# Antibody Fv designs against a DUF3263 domain-containing protein from Galactobacter valiniphilus

Target sequence, whose residues carry no prefix below: METGEEPVAEARDTPLTPTEQKMLRLESRPFKYAGAKQEAIRALLNLSSAVYYQRLNRLIDSEAAEAFDPQLVRRLRASRPAPLAASSTPVRRSLPGPDTEHEES

Starting Fv, with heavy (H:) and light (L:) chains each numbered sequentially: VH: QVQLLESGAVLARPGTSVKISCKASGFTITHYDMHWVKQRPGQGLEWIGGNNPADGDIMYDPKFQGRVTITADTSTSTVFMELSSLRSEDTAVYYCARDLVFYFDYWGQGTLVTVSS VL: DIQMTQSPSSLSASVGDRVTITCKASQDISGEVSWYQQKPEKAPKSLIYYADILEDGVPSRFSGSGSGTDYTLTISSLQPEDFATYYCLQDYGDLLTFGGGTKVEIK

This is the structural model for those sequences.
């Protein structure tokens, strides 16, 4: 939809909601299997995976999320398909789990 | 449905080893982290360590590092904790627990280990 | 490693009392605390996770609150079955740490 870089430019300047903080903390945890992550999403947030990833995708574009954990947000942004890039990666969850962007310390 | 069944009580001598089992049923153990918790008589809970049965990732509390070994056998849905060089202060109940990310939602019934000379 | 200081270590209360138990972390743990109830000779039972989410089946008289370093478990009106020992657990760091426990006894 948005090709001219008409993102919600500064989607919001508000502090993270408790749900948004929990989403980012959940993303900071390693998961080996999608089933375990889906159960954690349900138990922690009572959200479906589809709704969770849709909200996460918007959340990681916010300044509040970047301020909360800049390294995490950078990793999450790097893992998602480009919105309107030609030949973008097709069918995939909006964001991979932390285990696909493994960072050695 | 979900159940963690631990092996029976153990009477051991100082300097020996004990290996406790925790058999899981009602869930796939490779989908969850598993933990071990110590409780001395009349005392509080103390985390020992945990593992991911899928790939064997392990963390131990430094107080137990070097004496504890946590393993899993996914073919039997069982996790194990082995504690070596037993001392009198190792007399305790040992629990296994399943980690649902931010809390332990199921616990074994506990295994009493008594170390006496 | 993150220390969890739980207080009080014991308290005496009557049925119907409001009971408050606190855990203080040595650093900000972003709400990653869970609370457990343990009765004698039994395994612990989870009550609350992620600071303030009540486990299914746990009575609504239990609640959790807090942020940063300071976290509280509250029982709004103590019942006979609530006499037990309570523990907090932090899961923010790689090493998990229990609080020292709070024994709630009949006055």
């Amino acid at each position: 939809m948005e090709t001219g870089e008409e993102p919600v430019a500064e989607a919001r300047d508000t502090p993270l909601t408790p749900t948004e903080q929990k989403m980012l903390r959940l993303e900071s945890r390693p998961f080996k299997y999608a089933g375990a992550k889906q159960e954690a999403i349900r138990a922690l947030l009572n959200l479906s995976s589809a709704v969770y990833y849709q909200r996460l995708n918007r959340l990681i574009d916010s300044e509040a999320a970047e301020a909360f954990d800049p390294q995490l947000v950078r990793r999450l942004r790097a893992s998602r398909p480009a919105p309107l890039a030609a030949s973008s990666t097709p069918v995939r969850r909006s964001l991979p789990g932390p285990d696909t962007e493994h960072e050695e310390s | 449905q979900v159940q963690l069944l631990e092996s029976g009580a153990v009477l051991a001598r100082p300097g020996t080893s004990v290996k406790i089992s925790c058999k899981a049923s009602g869930f796939t153990i490779t989908h969850y982290d598993m933990h071990w918790v110590k409780q001395r008589p009349g005392q509080g809970l103390e985390w020992i360590g945990g593992n991911n049965p899928a790939d064997g990732d392990i963390m131990y509390d430094p107080k137990f590092q070097g004496r504890v070994t946590i393993t899993a056998d996914t073919s039997t849905s069982t996790v194990f904790m082995e504690l070596s060089s037993l001392r009198s202060e190792d007399t305790a109940v040992y629990y296994c627990a399943r980690d649902l990310v931010f809390y332990f939602d199921y616990w074994g019934q506990g295994t009493l280990v008594t170390v006496s000379s | 490693d993150i220390q969890m200081t739980q207080s009080p270590s014991s308290l005496s209360a009557s049925v119907g009392d409001r009971v408050t138990i606190t855990c203080k972390a040595s650093q900000d743990i972003s709400g990653e605390v869970s609370w457990y109830q343990q009765k004698p000779e039994k395994a612990p039972k989870s009550l609350i996770y992620y600071a303030d989410i009540l486990e299914d089946g746990v009575p609504s008289r239990f609640s959790g609150s807090g942020s940063g370093t300071d976290y509280t478990l509250t029982i709004s009106s103590l019942q006979p079955e609530d006499f037990a020992t309570y523990y907090c657990l932090q899961d923010y760091g790689d090493l998990l740490t229990f609080g020292g426990g709070t024994k709630v006894e009949i006055k």

All structures and binding outcomes here are computed predictions, with no experimental measurement behind them.

## Design 1: H:P53->Q

The template, meaning the best design so far, is initially the starting Fv. It has no reliable placement on the target, so no contacts can be assigned to H:P53 in CDR-H2. H:P53->Q leaves the predicted hold on the target about as it was. Exchanging rigid proline for flexible, polar glutamine does not settle the placement, and the template is unchanged.

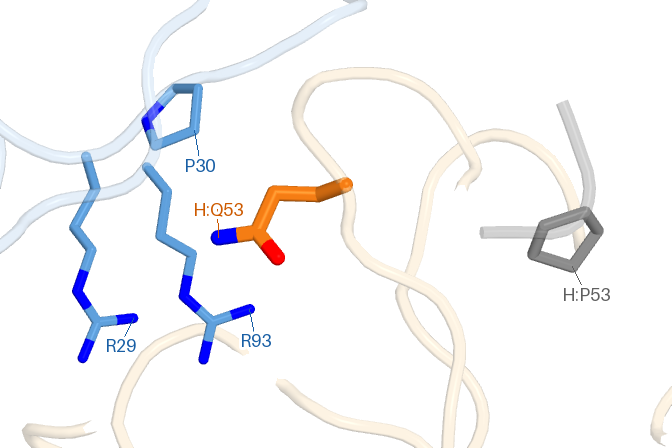
H:P53->Q near target R29, P30 and R93, with the old binder laid onto the new pose; the old side chain is gray, the new one orange and target residues blue. Each close-up shows one of several predicted models, with close polar atoms joined by dashes; the text counts only contacts that most of the models share.

## Design 2: L:S30->E

L:S30, a small polar residue in CDR-L1, has no established target partner. The predicted verdict on L:S30->E is an impaired binder. The mutation adds length and negative charge, but the complex remains too uncertain to show why this is unfavorable. It is dropped.

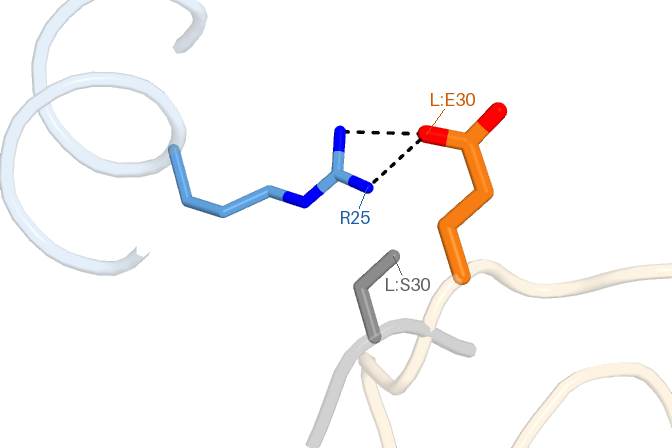
L:S30->E near target R25.

## Design 3: H:F102->Y and L:S30->P

H:F102 lies in CDR-H3, and its contacts, like those of L:S30, are unknown. With H:F102->Y and L:S30->P in place, the target is predicted to be engaged worse than by the template. No dependable pose emerges. The added tyrosine hydroxyl and the backbone restriction from proline cannot be judged separately, and neither is kept.

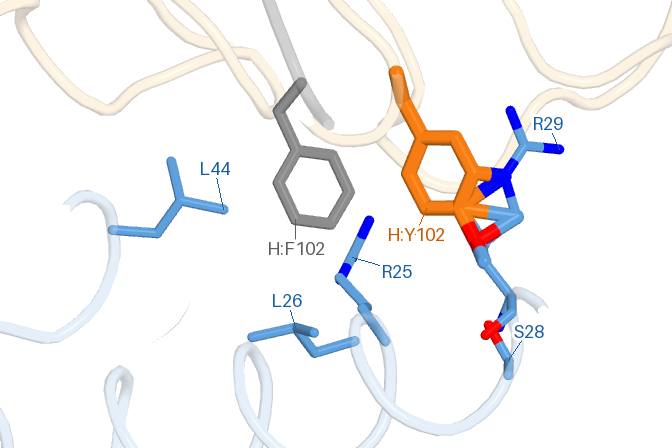
H:F102->Y among target R25, L26, S28, R29 and L44.

## Design 4: H:F102->L

Here the aromatic H:F102, still without assigned partners, is mutated alone. Following H:F102->L, the Fv is expected to bind less tightly than the template. The placement stays unresolved. Hydrophobicity alone appears insufficient to replace the ring in this background, and phenylalanine stays.

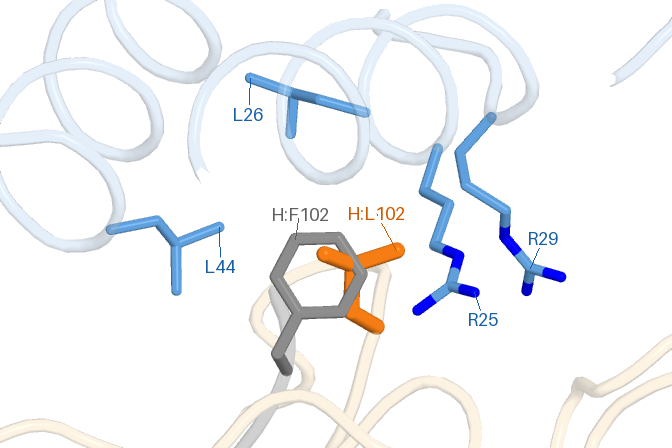
H:F102->L among target R25, L26, R29 and L44.

## Design 5: L:Y49->R and L:Y50->S

L:Y49 in the framework and L:Y50 in CDR-L2 are adjacent tyrosines whose contacts are undefined. The variant carrying L:Y49->R and L:Y50->S is predicted to bind less strongly than the template. It loses two rings and gains a positive charge, but has no trustworthy pose to indicate which change matters. Both tyrosines are retained.

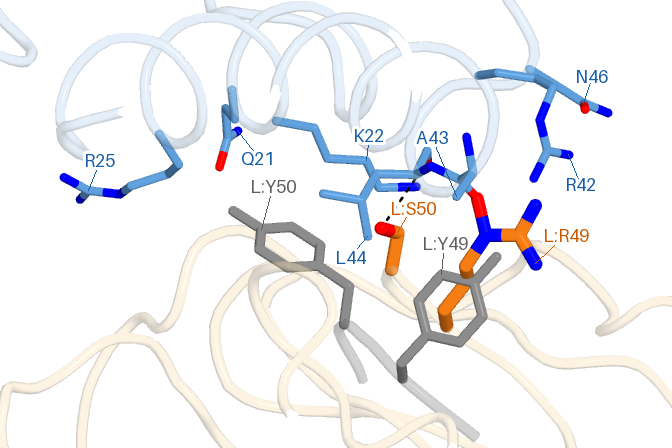
L:Y49->R and L:Y50->S with target Q21, K22, R25, R42, A43, L44 and N46.

## Design 6: H:A54->M and H:F102->V

Neither H:A54 in CDR-H2 nor H:F102 has a known partner in the template. Together, H:A54->M and H:F102->V loosen the predicted hold on the target, and the Fv still lacks a settled position. The result resembles that for leucine at H:102, although the bulkier methionine could also contribute. The pair is discarded.

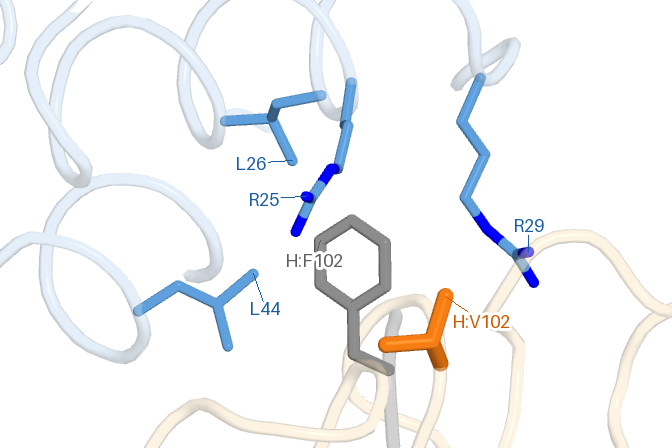
H:F102->V among target R25, L26, R29 and L44.

## Design 7: L:E32->K

L:E32 is an acidic CDR-L1 residue with no contacts yet defined. The L:E32->K variant is computed to be an impaired binder relative to the template. Charge reversal could be unfavorable against a target rich in arginine, though the uncertain model identifies no particular repulsion. Glutamate stays.

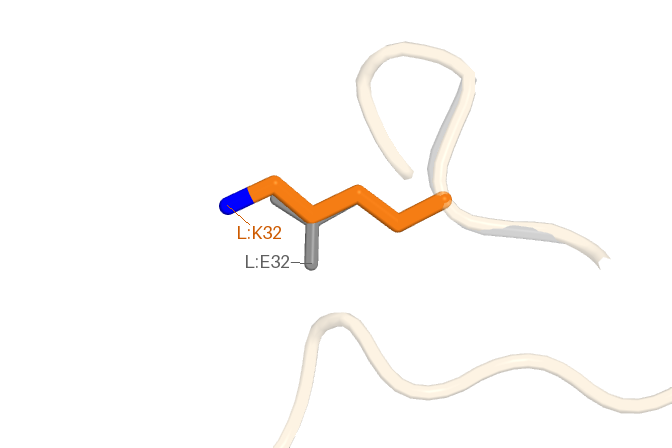
L:E32->K with the old binder laid onto the new pose and no target residue close enough to be drawn.

## Design 8: L:D91->L

L:D91 is an acidic residue in CDR-L3, likewise without assigned contacts. With L:D91->L in place, the target is predicted to be engaged about as well as by the template. Neither Fv docks convincingly, so the tie says little about what this position prefers. The mutation is not adopted.

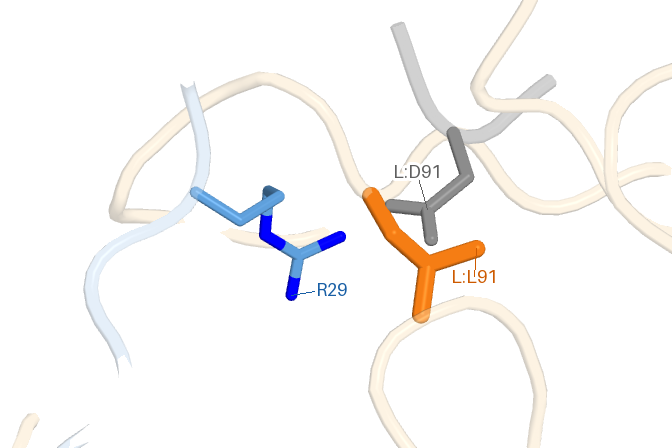
L:D91->L near target R29.

## Design 9: H:H31->Y

H:H31 sits in CDR-H1, and its partners in the template are unknown. Following H:H31->Y, the Fv is expected to bind the target more tightly.

A well-defined complex now appears, with H:Y31 lying against G35, A36 and E39 of a target helix. Glycine and alanine leave the helix surface exposed, which probably suits the broad face of a tyrosine ring. This design becomes the template.

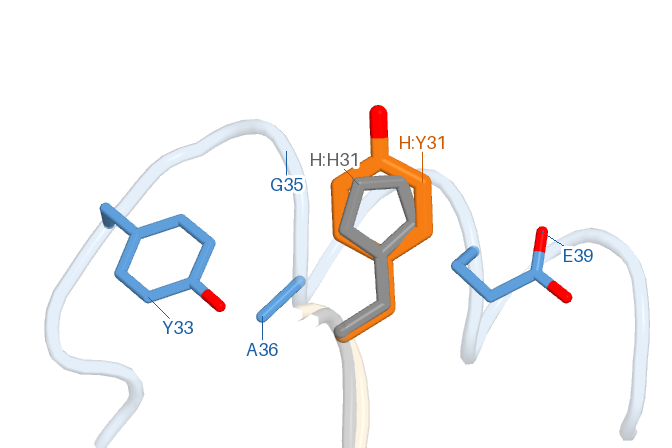
H:H31->Y beside target Y33, G35, A36 and E39, with the old binder laid onto the new pose.

## Design 10: H:L100->I

In the template, H:L100 of CDR-H3 rests on the nonpolar helix residues A43 and L44 of the target. The H:L100->I variant is predicted to bind far less strongly, and its placement is no longer reliable. Isoleucine is similar in size and hydrophobicity but branches closer to the backbone, so the contact probably depends on the shape of leucine. Leucine is retained.

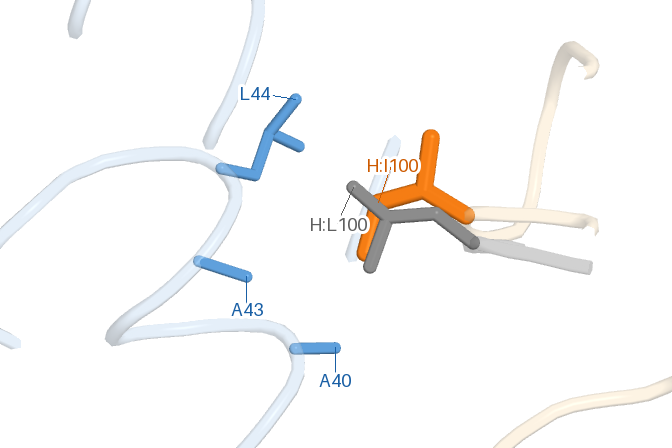
H:L100->I beside target A40, A43 and L44.

## Design 11: H:V101->R and L:D91->Q

H:V101 in CDR-H3 contacts target L26, R29, F31 and L44, and its backbone hydrogen-bonds to R29. L:D91 forms a salt bridge with the same arginine. H:V101->R and L:D91->Q leave the predicted hold much looser than the template's.

The defined pose disappears. A long cation may fit poorly in the largely nonpolar site of the valine, and glutamine cannot maintain a salt bridge. The two effects are not separated, and both mutations are dropped.

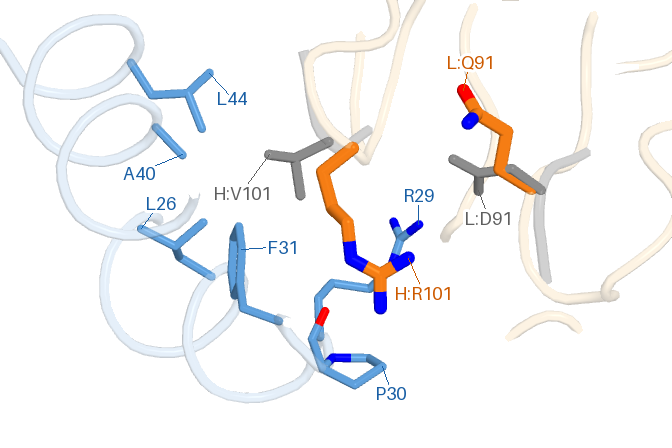
H:V101->R and L:D91->Q with target L26, R29, P30, F31, A40 and L44, the variant laid onto the earlier design's pose.

## Design 12: H:T30->K and H:F102->R

H:T30 in CDR-H1 makes no persistent target contact, whereas H:F102 lies against target R25, L26, R29 and L44. The predicted verdict on H:T30->K with H:F102->R is a greatly improved binder.

H:K30 has no stable partner either, and H:R102 sits against target R29 despite their like charges. The light chain gains a backbone hydrogen bond from L:S30 to R25, a salt bridge from L:E32 to R25 and a hydrogen bond from L:Y49 to K22. Meanwhile, H:V101 loses its hydrogen bond to R29 and its contact with F31, and the L:D91 salt bridge disappears.

The benefit plausibly comes from a reseating that brings the light chain onto the target's basic helix. Neither mutation can be credited alone, and both enter the template.

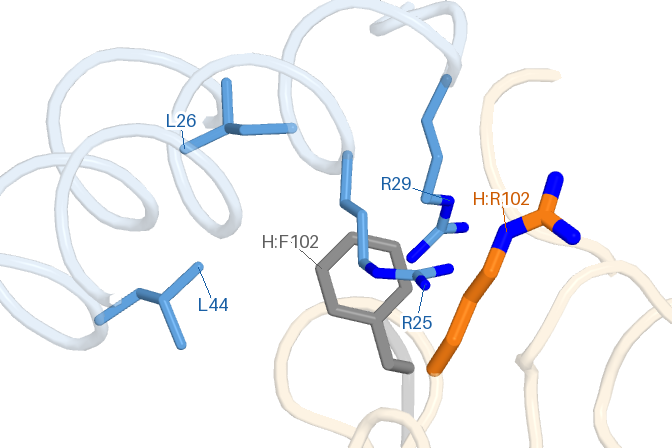
H:F102->R among target R25, L26, R29 and L44.

## Design 13: H:A54->D and L:Y50->Q

H:A54 has no lasting contact in the template, while L:Y50 lies across target K22, R25 and L44. With H:A54->D and L:Y50->Q in place, the target is predicted to be engaged far worse.

The Fv can no longer be placed with confidence. Glutamine probably replaces the ring poorly against leucine and the long stems of lysine and arginine, which would also fit the serine result in design 5. Both designs carry a second mutation, however, and the aspartate may contribute here. The template stands.

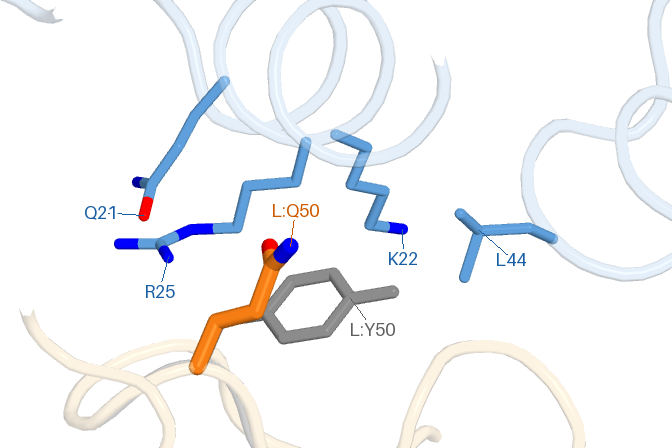
L:Y50->Q with target Q21, K22, R25 and L44, the variant laid onto the earlier design's pose.

## Design 14: H:Y32->F

H:Y32 in CDR-H1 both leans on target E39 and hydrogen-bonds to it. Following H:Y32->F, the Fv is expected to bind much less tightly than the template, and the pose becomes uncertain. Only the hydroxyl is removed, which suggests that its bond to the glutamate is an important anchor. Tyrosine stays.

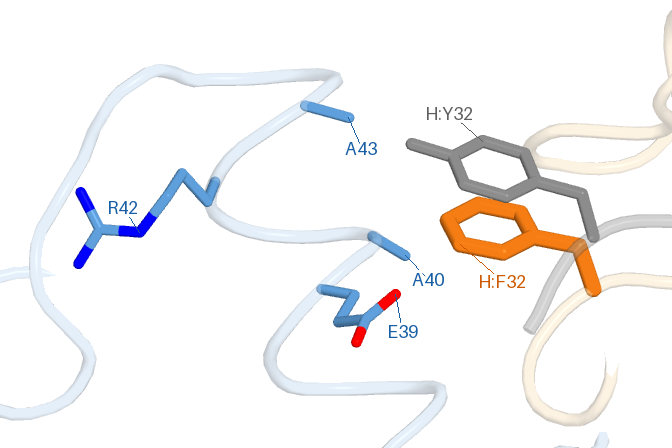
H:Y32->F near target E39, A40, R42 and A43.

## Design 15: H:P53->Q

The mutation from design 1 returns on the current template, where H:P53 has no consistent target contact. This H:P53->Q variant is predicted to bind far less strongly than the template. H:Q53 does form a backbone-to-backbone hydrogen bond with target K32, using an amide hydrogen that proline lacks. The added contact does not explain the decline, and the design is set aside.

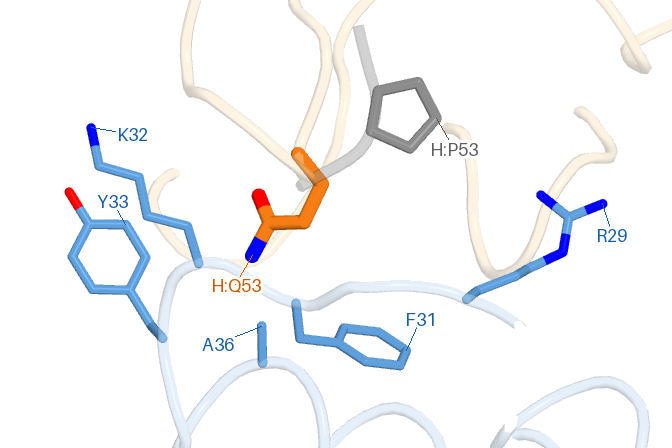
H:P53->Q beside target R29, F31, K32, Y33 and A36.

## Design 16: H:P53->Q and L:D52->T

In the template, H:P53 has no regular partner and L:D52 in CDR-L2 only grazes target Q21. Combining H:P53->Q with L:D52->T tightens the predicted hold on the target.

H:Q53 again makes the backbone bond to K32 and now also rests against R29, while L:T52 still only brushes Q21. New packing appears between H:K30 and target Y33, H:Y103 and L44, and L:E32 and R25.

Comparison with design 15 shows that L:D52->T makes the difference when H:Q53 is present. Its own slight contact does not explain this, so the effect may be indirect, and it is not tested alone. Both mutations join the template.

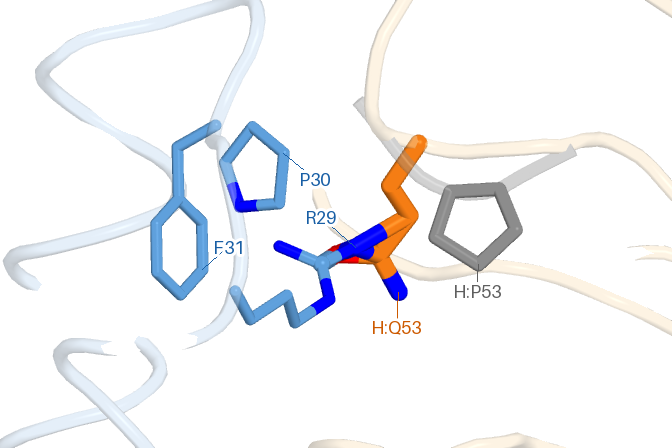
H:P53->Q beside target R29, P30 and F31.

## Design 17: H:N52->D and L:D91->F

Neither H:N52 in CDR-H2 nor L:D91 holds a sustained target contact in the template. The variant with H:N52->D and L:D91->F is computed to be a severely impaired binder.

The new residues also lack stable partners. H:L100 gains target A40 but loses L44, H:Y31 loses E39, and H:R102 loses a hydrogen bond to the R25 backbone. One or both mutations may disturb the seating of neighboring loops. Neither is kept.

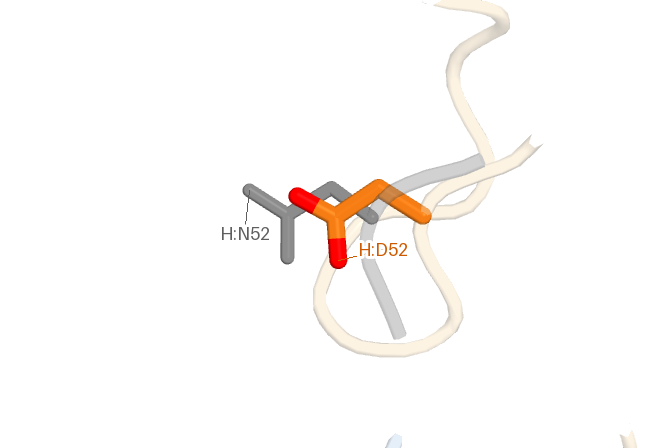
H:N52->D, with no target residue close enough to be drawn.

## Final design

Design 16 is the best overall, carrying H:T30->K, H:H31->Y, H:P53->Q, H:F102->R and L:D52->T. It has a confidently modelled interface and is predicted to bind far better than the starting Fv.

Final sequence: VH: QVQLLESGAVLARPGTSVKISCKASGFTIKYYDMHWVKQRPGQGLEWIGGNNQADGDIMYDPKFQGRVTITADTSTSTVFMELSSLRSEDTAVYYCARDLVRYFDYWGQGTLVTVSS VL: DIQMTQSPSSLSASVGDRVTITCKASQDISGEVSWYQQKPEKAPKSLIYYATILEDGVPSRFSGSGSGTDYTLTISSLQPEDFATYYCLQDYGDLLTFGGGTKVEIK

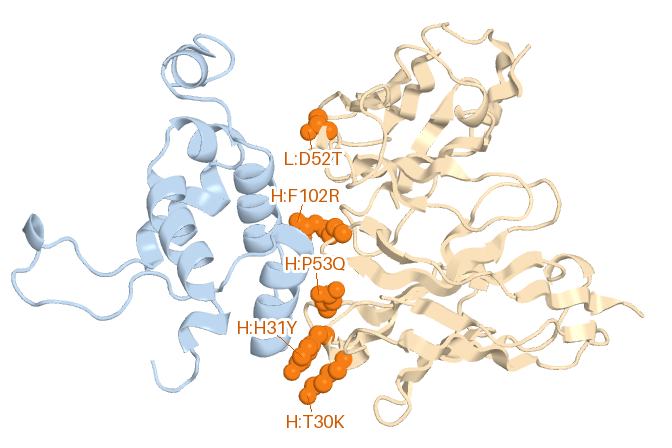
The whole final complex, with the target pale blue, the binder pale orange and side chains that differ from the start as orange spheres.

## What the target wants from a binder

The predictions favor a binder that spans two target helices and the loop between them. On the helix bearing G35, A36 and E39, they favor a broad ring at H:31 and a hydroxyl-bearing tyrosine at H:32. Target L44 gathers nonpolar contacts from H:L100, H:V101, H:Y103 and L:Y50, with leucine preferred to isoleucine at H:100.

The basic helix bearing K22 and R25 is best met by aromatic and polar groups. L:Y49 and L:Y50 cover those side chains, L:E32 pairs with R25, the L:S30 backbone bonds to R25, and L:I53 contacts P18 and K22. H:R102 hydrogen-bonds to S28 and the R25 backbone in the final model.

At the target loop, H:D33 forms a salt bridge with R29, H:A54 touches P30 and H:K30 lies against Y33. H:Q53 bonds to the K32 backbone, but is favored only alongside L:T52.

The predictions argue most clearly against removing the H:Y32 hydroxyl or moving the branch point of H:L100. Replacing L:Y50, placing arginine at H:101 and combining H:D52 with L:F91 also look risky, on evidence from paired mutations. Charge alone is a poor guide at this basic site: lysine at L:32 is disfavored in the starting Fv, but so is glutamate at L:30, and the largest kind of predicted gain comes with a pair of added cations.